# A nanobody against a bacterial acetyltransferase

The surface our nanobody covers on this bacterial acetyltransferase is mostly beta strand, with a little helix and loop. It mixes positive and negative charges with histidines and a stretch of nonpolar residues.

Here is the target: MSEPTITDVPEQHRYEISVDGVRAGLAAYHDSGDQRDFHHTEIDKAFGGQGLASKLIAYALADTKAAGKQIVPSCSFVEAYVAKHPEYAAQ

And here is the starting nanobody: QVQLVESGGGSVQAGGSLRLSCAASGRTSSIATMAWFRQAPGKERENVAVIIWSDGSTYYAESVKGRFTISRDNAKNTVYLQMNSLKPEDTAVYYCAADDFPSKYPRESYLYRYWGQGTQVTVSS

Structure prediction before any mutation:
Amino acid sequence: MSEPTITDVPEQHRYEISVDGVRAGLAAYHDSGDQRDFHHTEIDKAFGGQGLASKLIAYALADTKAAGKQIVPSCSFVEAYVAKHPEYAAQ
Amino acid sequence: QVQLVESGGGSVQAGGSLRLSCAASGRTSSIATMAWFRQAPGKERENVAVIIWSDGSTYYAESVKGRFTISRDNAKNTVYLQMNSLKPEDTAVYYCAADDFPSKYPRESYLYRYWGQGTQVTVSS
């Protein structure tokens, strides 16, 4: 069972998640100053039910915090994730 | 990874027709969606048409519906935009775009990773 690969693609302003070389989803963001606004999260339905959205957002938020940027959870999935993970609600 | 090259732009009088082509090369097997966007001076880039690779489904901006047709040639990895009954308000730079993700929102420009250089279409009255 292959582990997903998650990467930041800053020139496209999104994190991407792939499984076995097939693109399974994305988390799109917009940077403004020190803020990173996560405004769209989508997983291809062919890859649904595997927890990929949670893995993608976990990676993306940790990476964003490590870069010193403030998380703005504009999309509903990221908002719900942050509500359950208060370490990302600060600043 | 994927290169897109547009052709077929030019000048035409109102009521005329043009056919744009967009040839894809590189890792074309990963393409899930292709689209045409346009940008007039001082305006935001807007979606004109989309084609979904897997089933050939198409989407059109309301302003072009019934006048423009998007189509594809899978053997050549090429997408076309047939533009009929052209109006001065169709004047813009037309961009071909592609992505490897089959989004439910295929008309949003931020969901497209690959873009061509653009081709100018000018419609005079």
């Amino acid at each position: 069972m292959s582990e997903p690969t998650i990467t930041d693609v800053p020139e496209q302003h999104r994190y991407e998640i792939s499984v076995d070389g097939v693109r399974a989803g994305l988390a799109a963001y917009h940077d403004s100053g020190d803020q990173r606004d996560f405004h769209h999260t989508e997983i291809d339905k062919a890859f649904g039910g595997q927890g990929l959205a949670s893995k993608l957002i976990a990676y993306a938020l940790a990476d964003t915090k490590a870069a010193g940027k403030q998380i703005v959870p504009s999309c509903s999935f990221v908002e719900a994730y942050v509500a359950k993970h208060p370490e990302y609600a600060a600043q | 990874q994927v290169q897109l090259v547009e052709s077929g732009g030019g000048s035409v009088q109102a009521g005329g027709s043009l056919r744009l082509s967009c040839a894809a090369s590189g890792r074309t097997s990963s393409i899930a969606t292709m689209a045409w966007f346009r940008q007039a001076p001082g305006k935001e880039r807007e979606n004109v048409a989309v084609i979904i690779w897997s089933d050939g489904s198409t989407y059109y901006a309301e302003s072009v519906k019934g006048r423009f047709t998007i189509s594809r040639d899978n053997a050549k990895n090429t997408v076309y935009l047939q533009m009929n009954s052209l109006k001065p308000e169709d004047t813009a730079v037309y961009y071909c775009a592609a992505d490897d993700f089959p989004s439910k929102y295929p008309r949003e420009s931020y969901l497209y990773r690959y873009w061509g250089q653009g081709t100018q279409v000018t419609v005079s009255s």

The structures are computed, and every effect on binding is judged from a model's assessment of the interface, not measured. Residues are numbered sequentially along each chain, not by an antibody scheme. Every swap falls in the binder's CDR3 loop, and each candidate is built on, and compared with, the best design so far.

1. We begin with F101E. The binder's F101 lies against the target's R23, A24, G25, L26, E42, I43 and D44. Predicted affinity decreases sharply, and the model cannot place the binder reliably. The swap probably costs a broad packing surface while bringing negative charge near the target's E42 and D44.

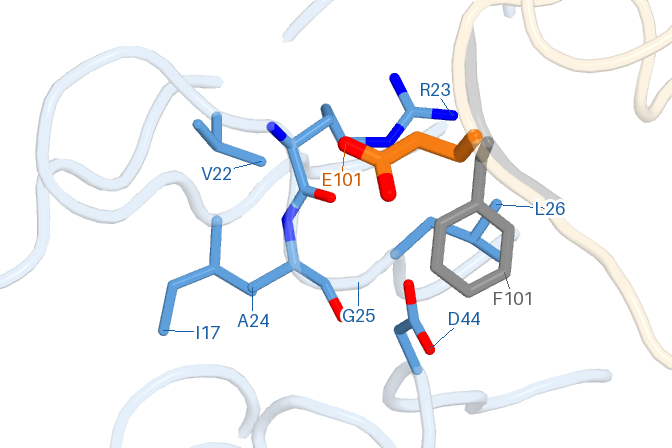
F101E is overlaid on the earlier pose, with the old side chain gray, the new one orange, and target residues including R23, L26 and D44 blue. Here and below, any dashes link polar atoms that lie close in one sampled model; a bond that most other predictions lack is treated as absent in the text.

2. Consider D99Y/P102W/Y110I/L111F. The binder's D99 forms salt bridges with the target's R14 and R23, and P102 grazes target E42 and D44. Binder Y110 and L111 cover target L26, A28, H39 and H40, with backbone hydrogen bonds to Q12 and R14. This candidate ranks far lower. No dependable pose emerges, and lost charge pairing or altered packing could be responsible.

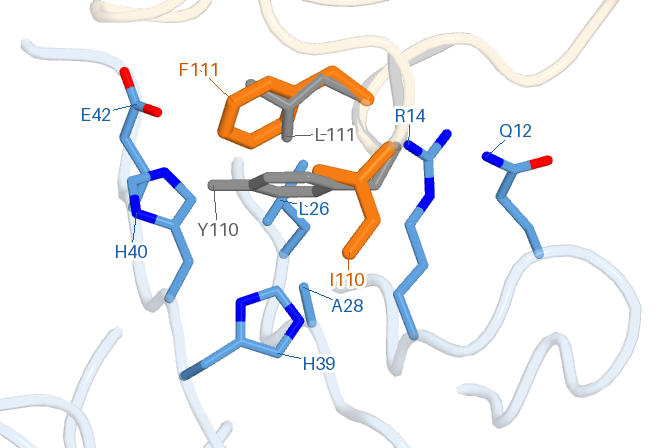
Y110I and L111F are overlaid on the earlier pose near target L26, A28, H39 and H40.

3. S103Y replaces a serine that hydrogen-bonds to the target's E42. The candidate comes out ahead in the prediction, so we keep it. The tyrosine hydrogen-bonds to target R14 and R23 and rests on L26. That longer reach plausibly outweighs losses elsewhere: binder Y105 leaves target H40, and binder Y110 loses target Q12 and A28.

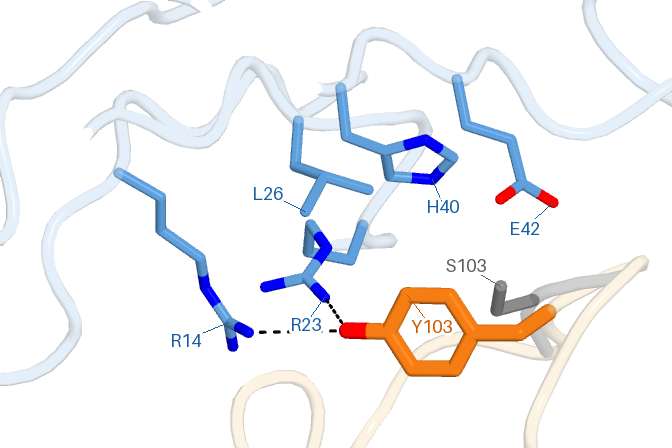
S103Y is shown with target R14, R23, L26 and E42.

4. Now take D99E/K104E. The aspartate pairs with target R14 and R23, and the lysine has a backbone hydrogen bond to target E42. Together, the swaps are predicted to weaken binding greatly, leaving the pose uncertain. A longer acid at 99 may fit this version of the loop poorly, but we cannot separate that from the charge reversal at 104.

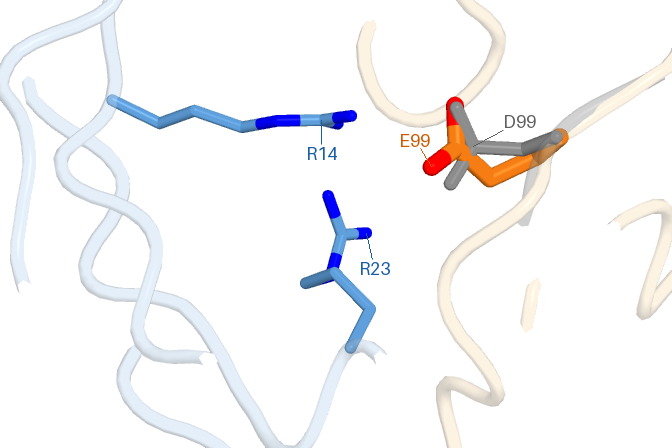
D99E is overlaid on the earlier pose beside target R14 and R23.

5. D99Y/Y105T changes that same arginine-paired aspartate and a tyrosine that just brushes target E42. The candidate comes out far behind in the prediction, with no settled placement. Tyrosine cannot form salt bridges, which makes position 99 a suspect, though either swap could contribute.

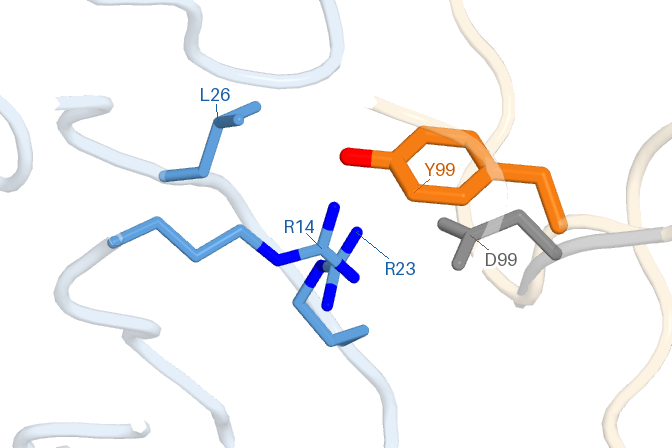
D99Y is overlaid on the earlier pose with target R14, R23 and L26.

6. In K104E/Y110W, we change the lysine with the backbone bond to target E42 and the tyrosine resting on target H39. Predicted affinity increases, and both swaps join S103Y in the best design so far. The tryptophan spans target A28, H39 and H40, while the glutamate keeps the backbone bond despite the like charge of E42. The larger ring seems the likelier benefit, although neither swap is tested alone.

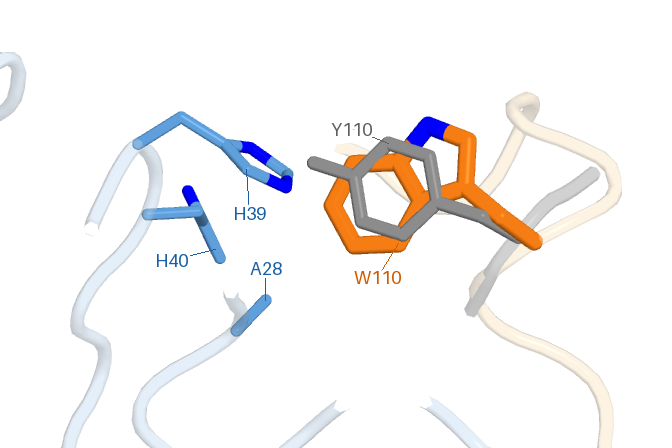
Y110W is shown with target A28, H39 and H40.

7. Next is D100N/Y103S/L111A/R113Y. Binder D100 forms a salt bridge with target R23, Y103 reaches target R14, R23 and L26, and L111 has a backbone bond to R14. Binder R113 pairs with target E16 and leans on Q12. The combination is predicted to diminish binding severely, and no trustworthy pose remains. Removing charged partners may explain it, but we cannot single out a swap.

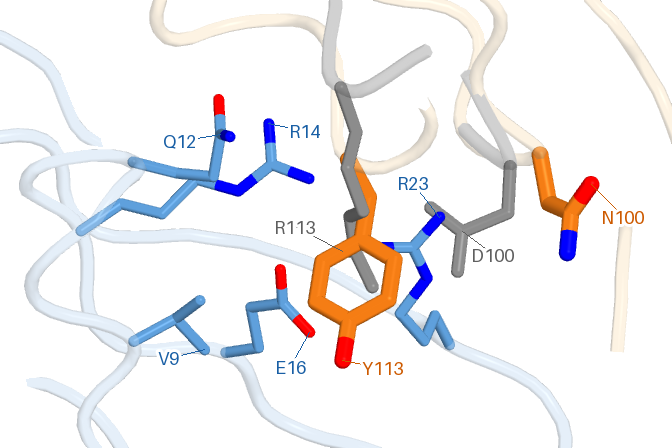
R113Y and D100N are shown with target Q12, R14, E16 and R23.

8. Y105A trims a tyrosine that now makes no consistent contact with the target. This candidate ranks much lower, and its placement is unreliable. The contacts do not explain that. Perhaps the ring supports the loop's shape in this particular sequence.

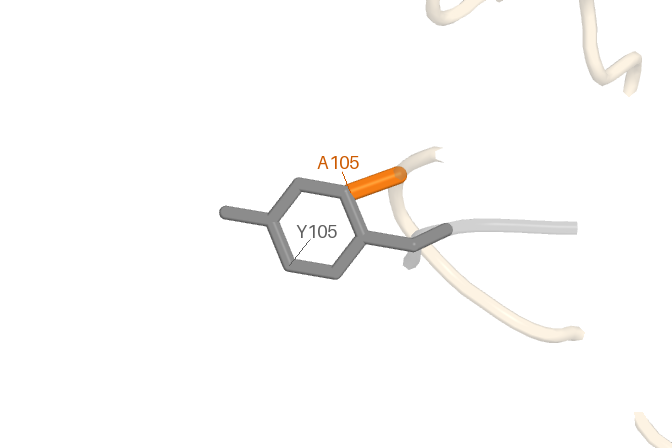
Y105A is shown with no target residue close enough to draw.

9. With D99E/D100N/E104D/L111Q, we alter the aspartates facing the target's arginines, along with residues that make backbone bonds to target E42 and R14. Predicted affinity decreases steeply, and the model finds no convincing pose. Losing the charge at 100 is one possible cause among several.

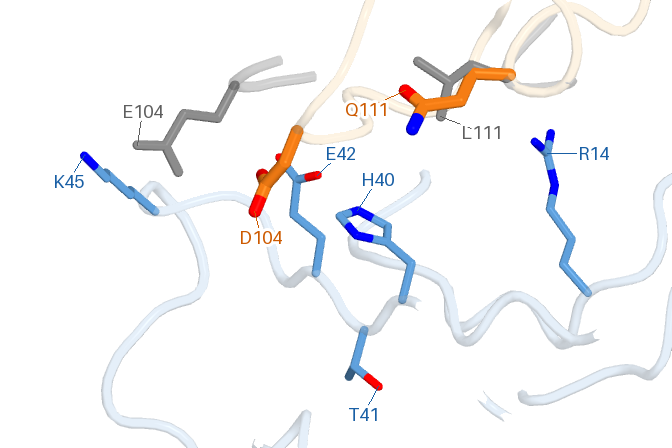
E104D and L111Q are overlaid on the earlier pose near target R14, E42 and K45.

10. P102R replaces a proline in only glancing contact with target E42 and D44. The swap is predicted to weaken binding greatly, and the binder's position becomes uncertain. Those acids might seem to suit arginine, but proline restricts the backbone, and that may matter more next to the binder's F101.

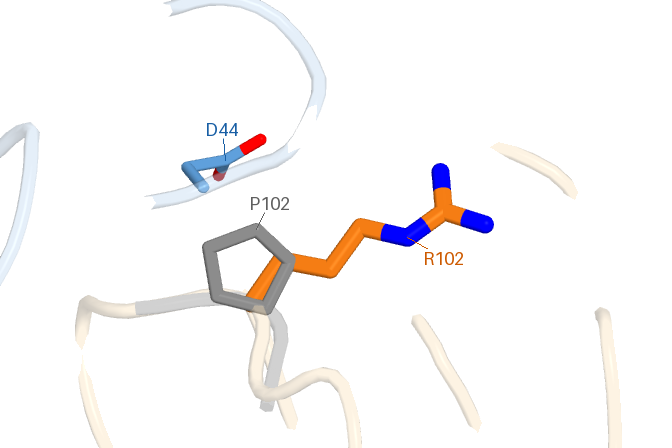
P102R is shown beside target D44.

11. P102K/R113Q changes that lightly touching proline and the arginine that pairs with target E16, rests on Q12 and lies near R14 and R23. It comes out far behind in the prediction, without a reliable pose. Any relief of repulsion between arginines is presumably outweighed by a looser loop, the lost salt bridge, or both.

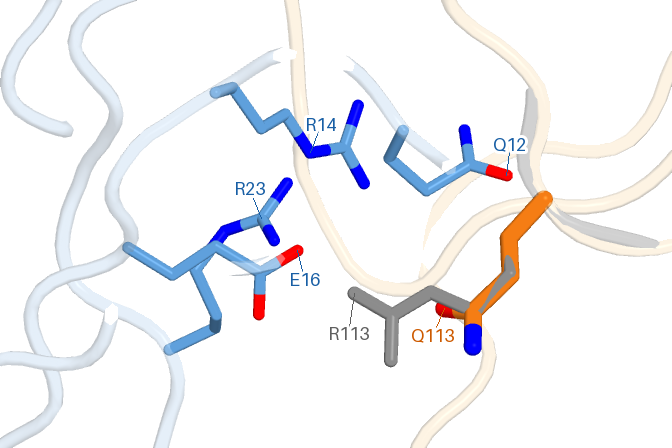
R113Q is overlaid on the earlier pose with target Q12, R14, E16 and R23.

12. D100S removes an acid that pairs with target R23 but also sits near the target's negative E16. The candidate ranks far lower, and the model cannot settle on a placement. Since this swap stands alone, it suggests that the attraction to R23 matters more than the repulsion from E16.

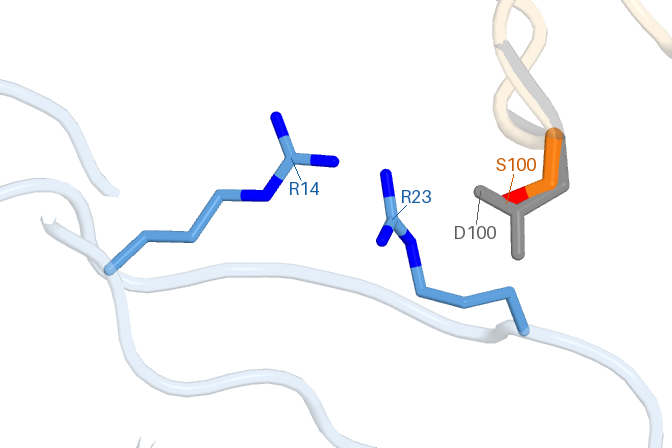
D100S is overlaid on the earlier pose beside target R14 and R23.

13. Y103S restores serine where tyrosine touches target R14, R23 and L26. Predicted affinity decreases. The serine bonds to target E42 again, and binder E104, Y105 and Y112 gain contacts with target K45, H40 and Q12, respectively. In this background, those gains apparently fall short of replacing the ring.

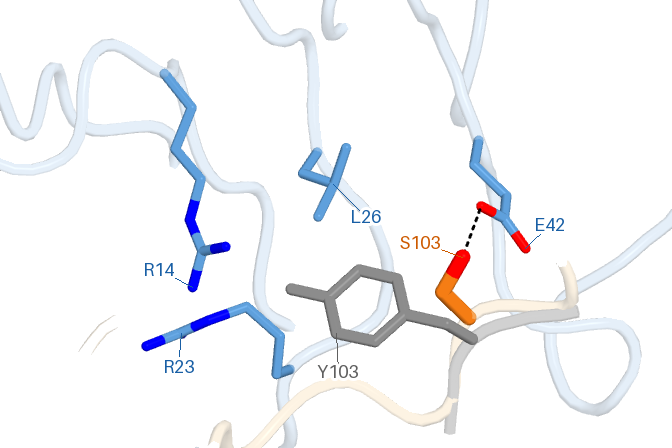
Y103S is shown with target R14, R23, L26 and E42.

14. Here D99Y comes by itself, replacing the aspartate that bridges target R14 and R23. It is predicted to diminish binding sharply, leaving no dependable pose. A bulky neutral ring probably cannot stand in for an acid here, which could also account for candidates 2 and 5.

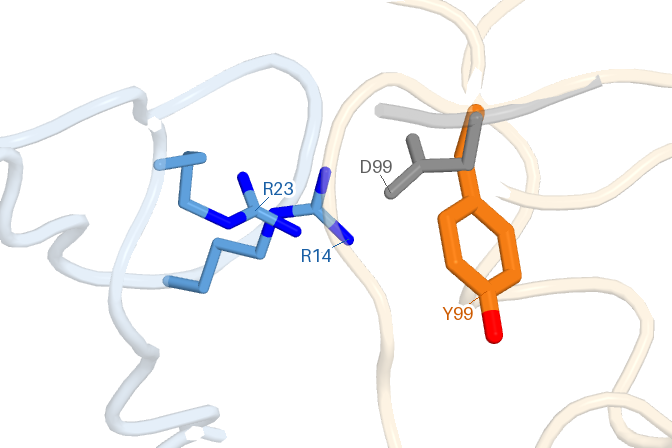
D99Y is overlaid on the earlier pose beside target R14 and R23.

15. F101W/L111Q enlarges the ring lying across target R23 to L26 and E42 to D44, and changes the leucine with a backbone bond to target R14. The candidate comes out far behind in the prediction, with its placement in doubt. Tryptophan may be too large for this spot, or glutamine too polar for its own.

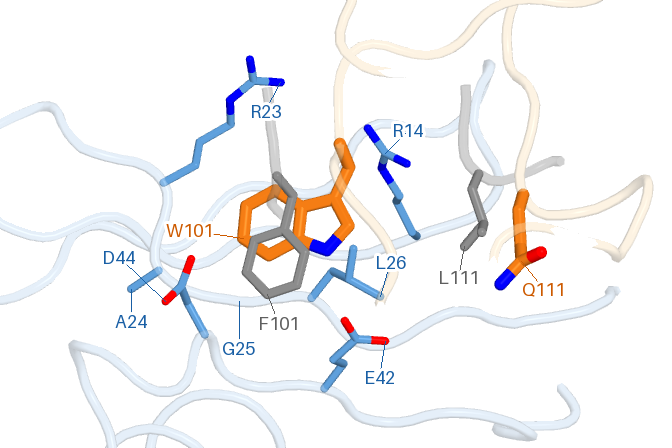
F101W and L111Q are shown with target R14, R23, L26, E42 and D44.

16. P102S/Y112W changes residues that only skim the target, the proline at E42 and D44 and the tyrosine at Q12. It ranks much lower, and no reliable pose is found. Such light contacts explain little, though losing proline's rigidity would fit the other swaps at 102.

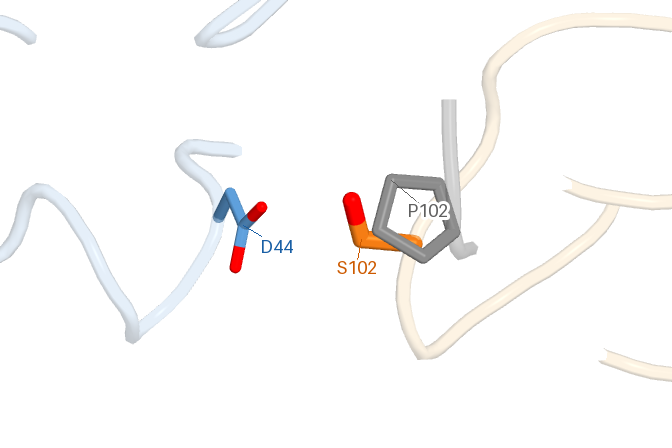
P102S is overlaid on the earlier pose beside target D44.

17. Now consider D99E/Y103S/E104S/Y105A. Binder D99 and Y103 both engage target R14 and R23, and the tyrosine also covers L26. Binder E104 has its backbone bond to target E42, while Y105 has no consistent partner. The combination is predicted to boost binding, and we keep it. E99 pairs with R14 alone, both serines hydrogen-bond to E42, and A105 brushes target H40 and E42. Binder W110 and Y112 gain backbone bonds to target Q12, while F101 loses target I43. Y103S and Y105A each ranked lower alone, so context matters. Removing the repulsion at E42 may let the loop settle differently, but no single swap can take the credit.

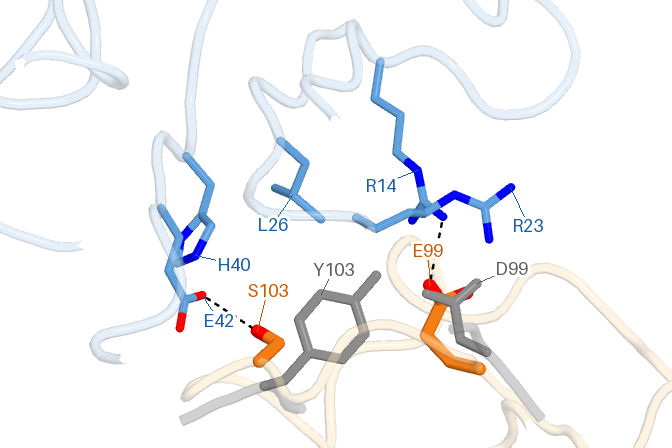
Y103S and D99E are shown with target R14, R23, L26 and E42.

The best design overall is candidate 17, which ranks far higher than the start and has a confidently predicted interface. It carries D99E/K104S/Y105A/Y110W, with position 103 back at its original serine.

Its sequence is: QVQLVESGGGSVQAGGSLRLSCAASGRTSSIATMAWFRQAPGKERENVAVIIWSDGSTYYAESVKGRFTISRDNAKNTVYLQMNSLKPEDTAVYYCAAEDFPSSAPRESWLYRYWGQGTQVTVSS

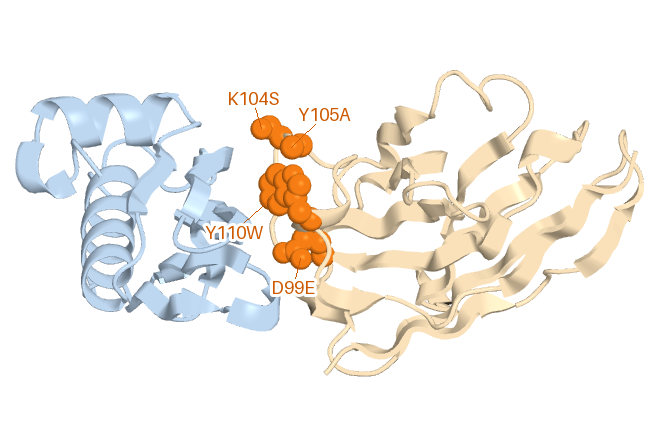
The final complex shows the target in pale blue and the binder in pale orange, with side chains that differ from the start as orange spheres.

So what does this target want from a binder? The predictions favor acids at binder positions 99 and 100, facing the target's R14 and R23. Aspartate suits both, while glutamate at 99 comes out ahead only alongside small residues at 103 to 105. They also favor phenylalanine at 101, over target A24 to L26, and a large aromatic at 110, against target A28, H39 and H40. Serines at 103 and 104 suit target E42, with tyrosine at 103 preferred in the earlier loops.

The favored designs also keep the binder's P102, probably for shape, its L111 and Y112 with their backbone bonds, and its R113 opposite target E16, although positions 111 to 113 are never changed alone. The predictions argue against neutralizing the acids at 99 and 100, putting an acid at 101, or replacing the proline. They also caution us against judging positions 103 to 105 separately, because a swap that ranks lower alone can belong to a combination that ranks higher.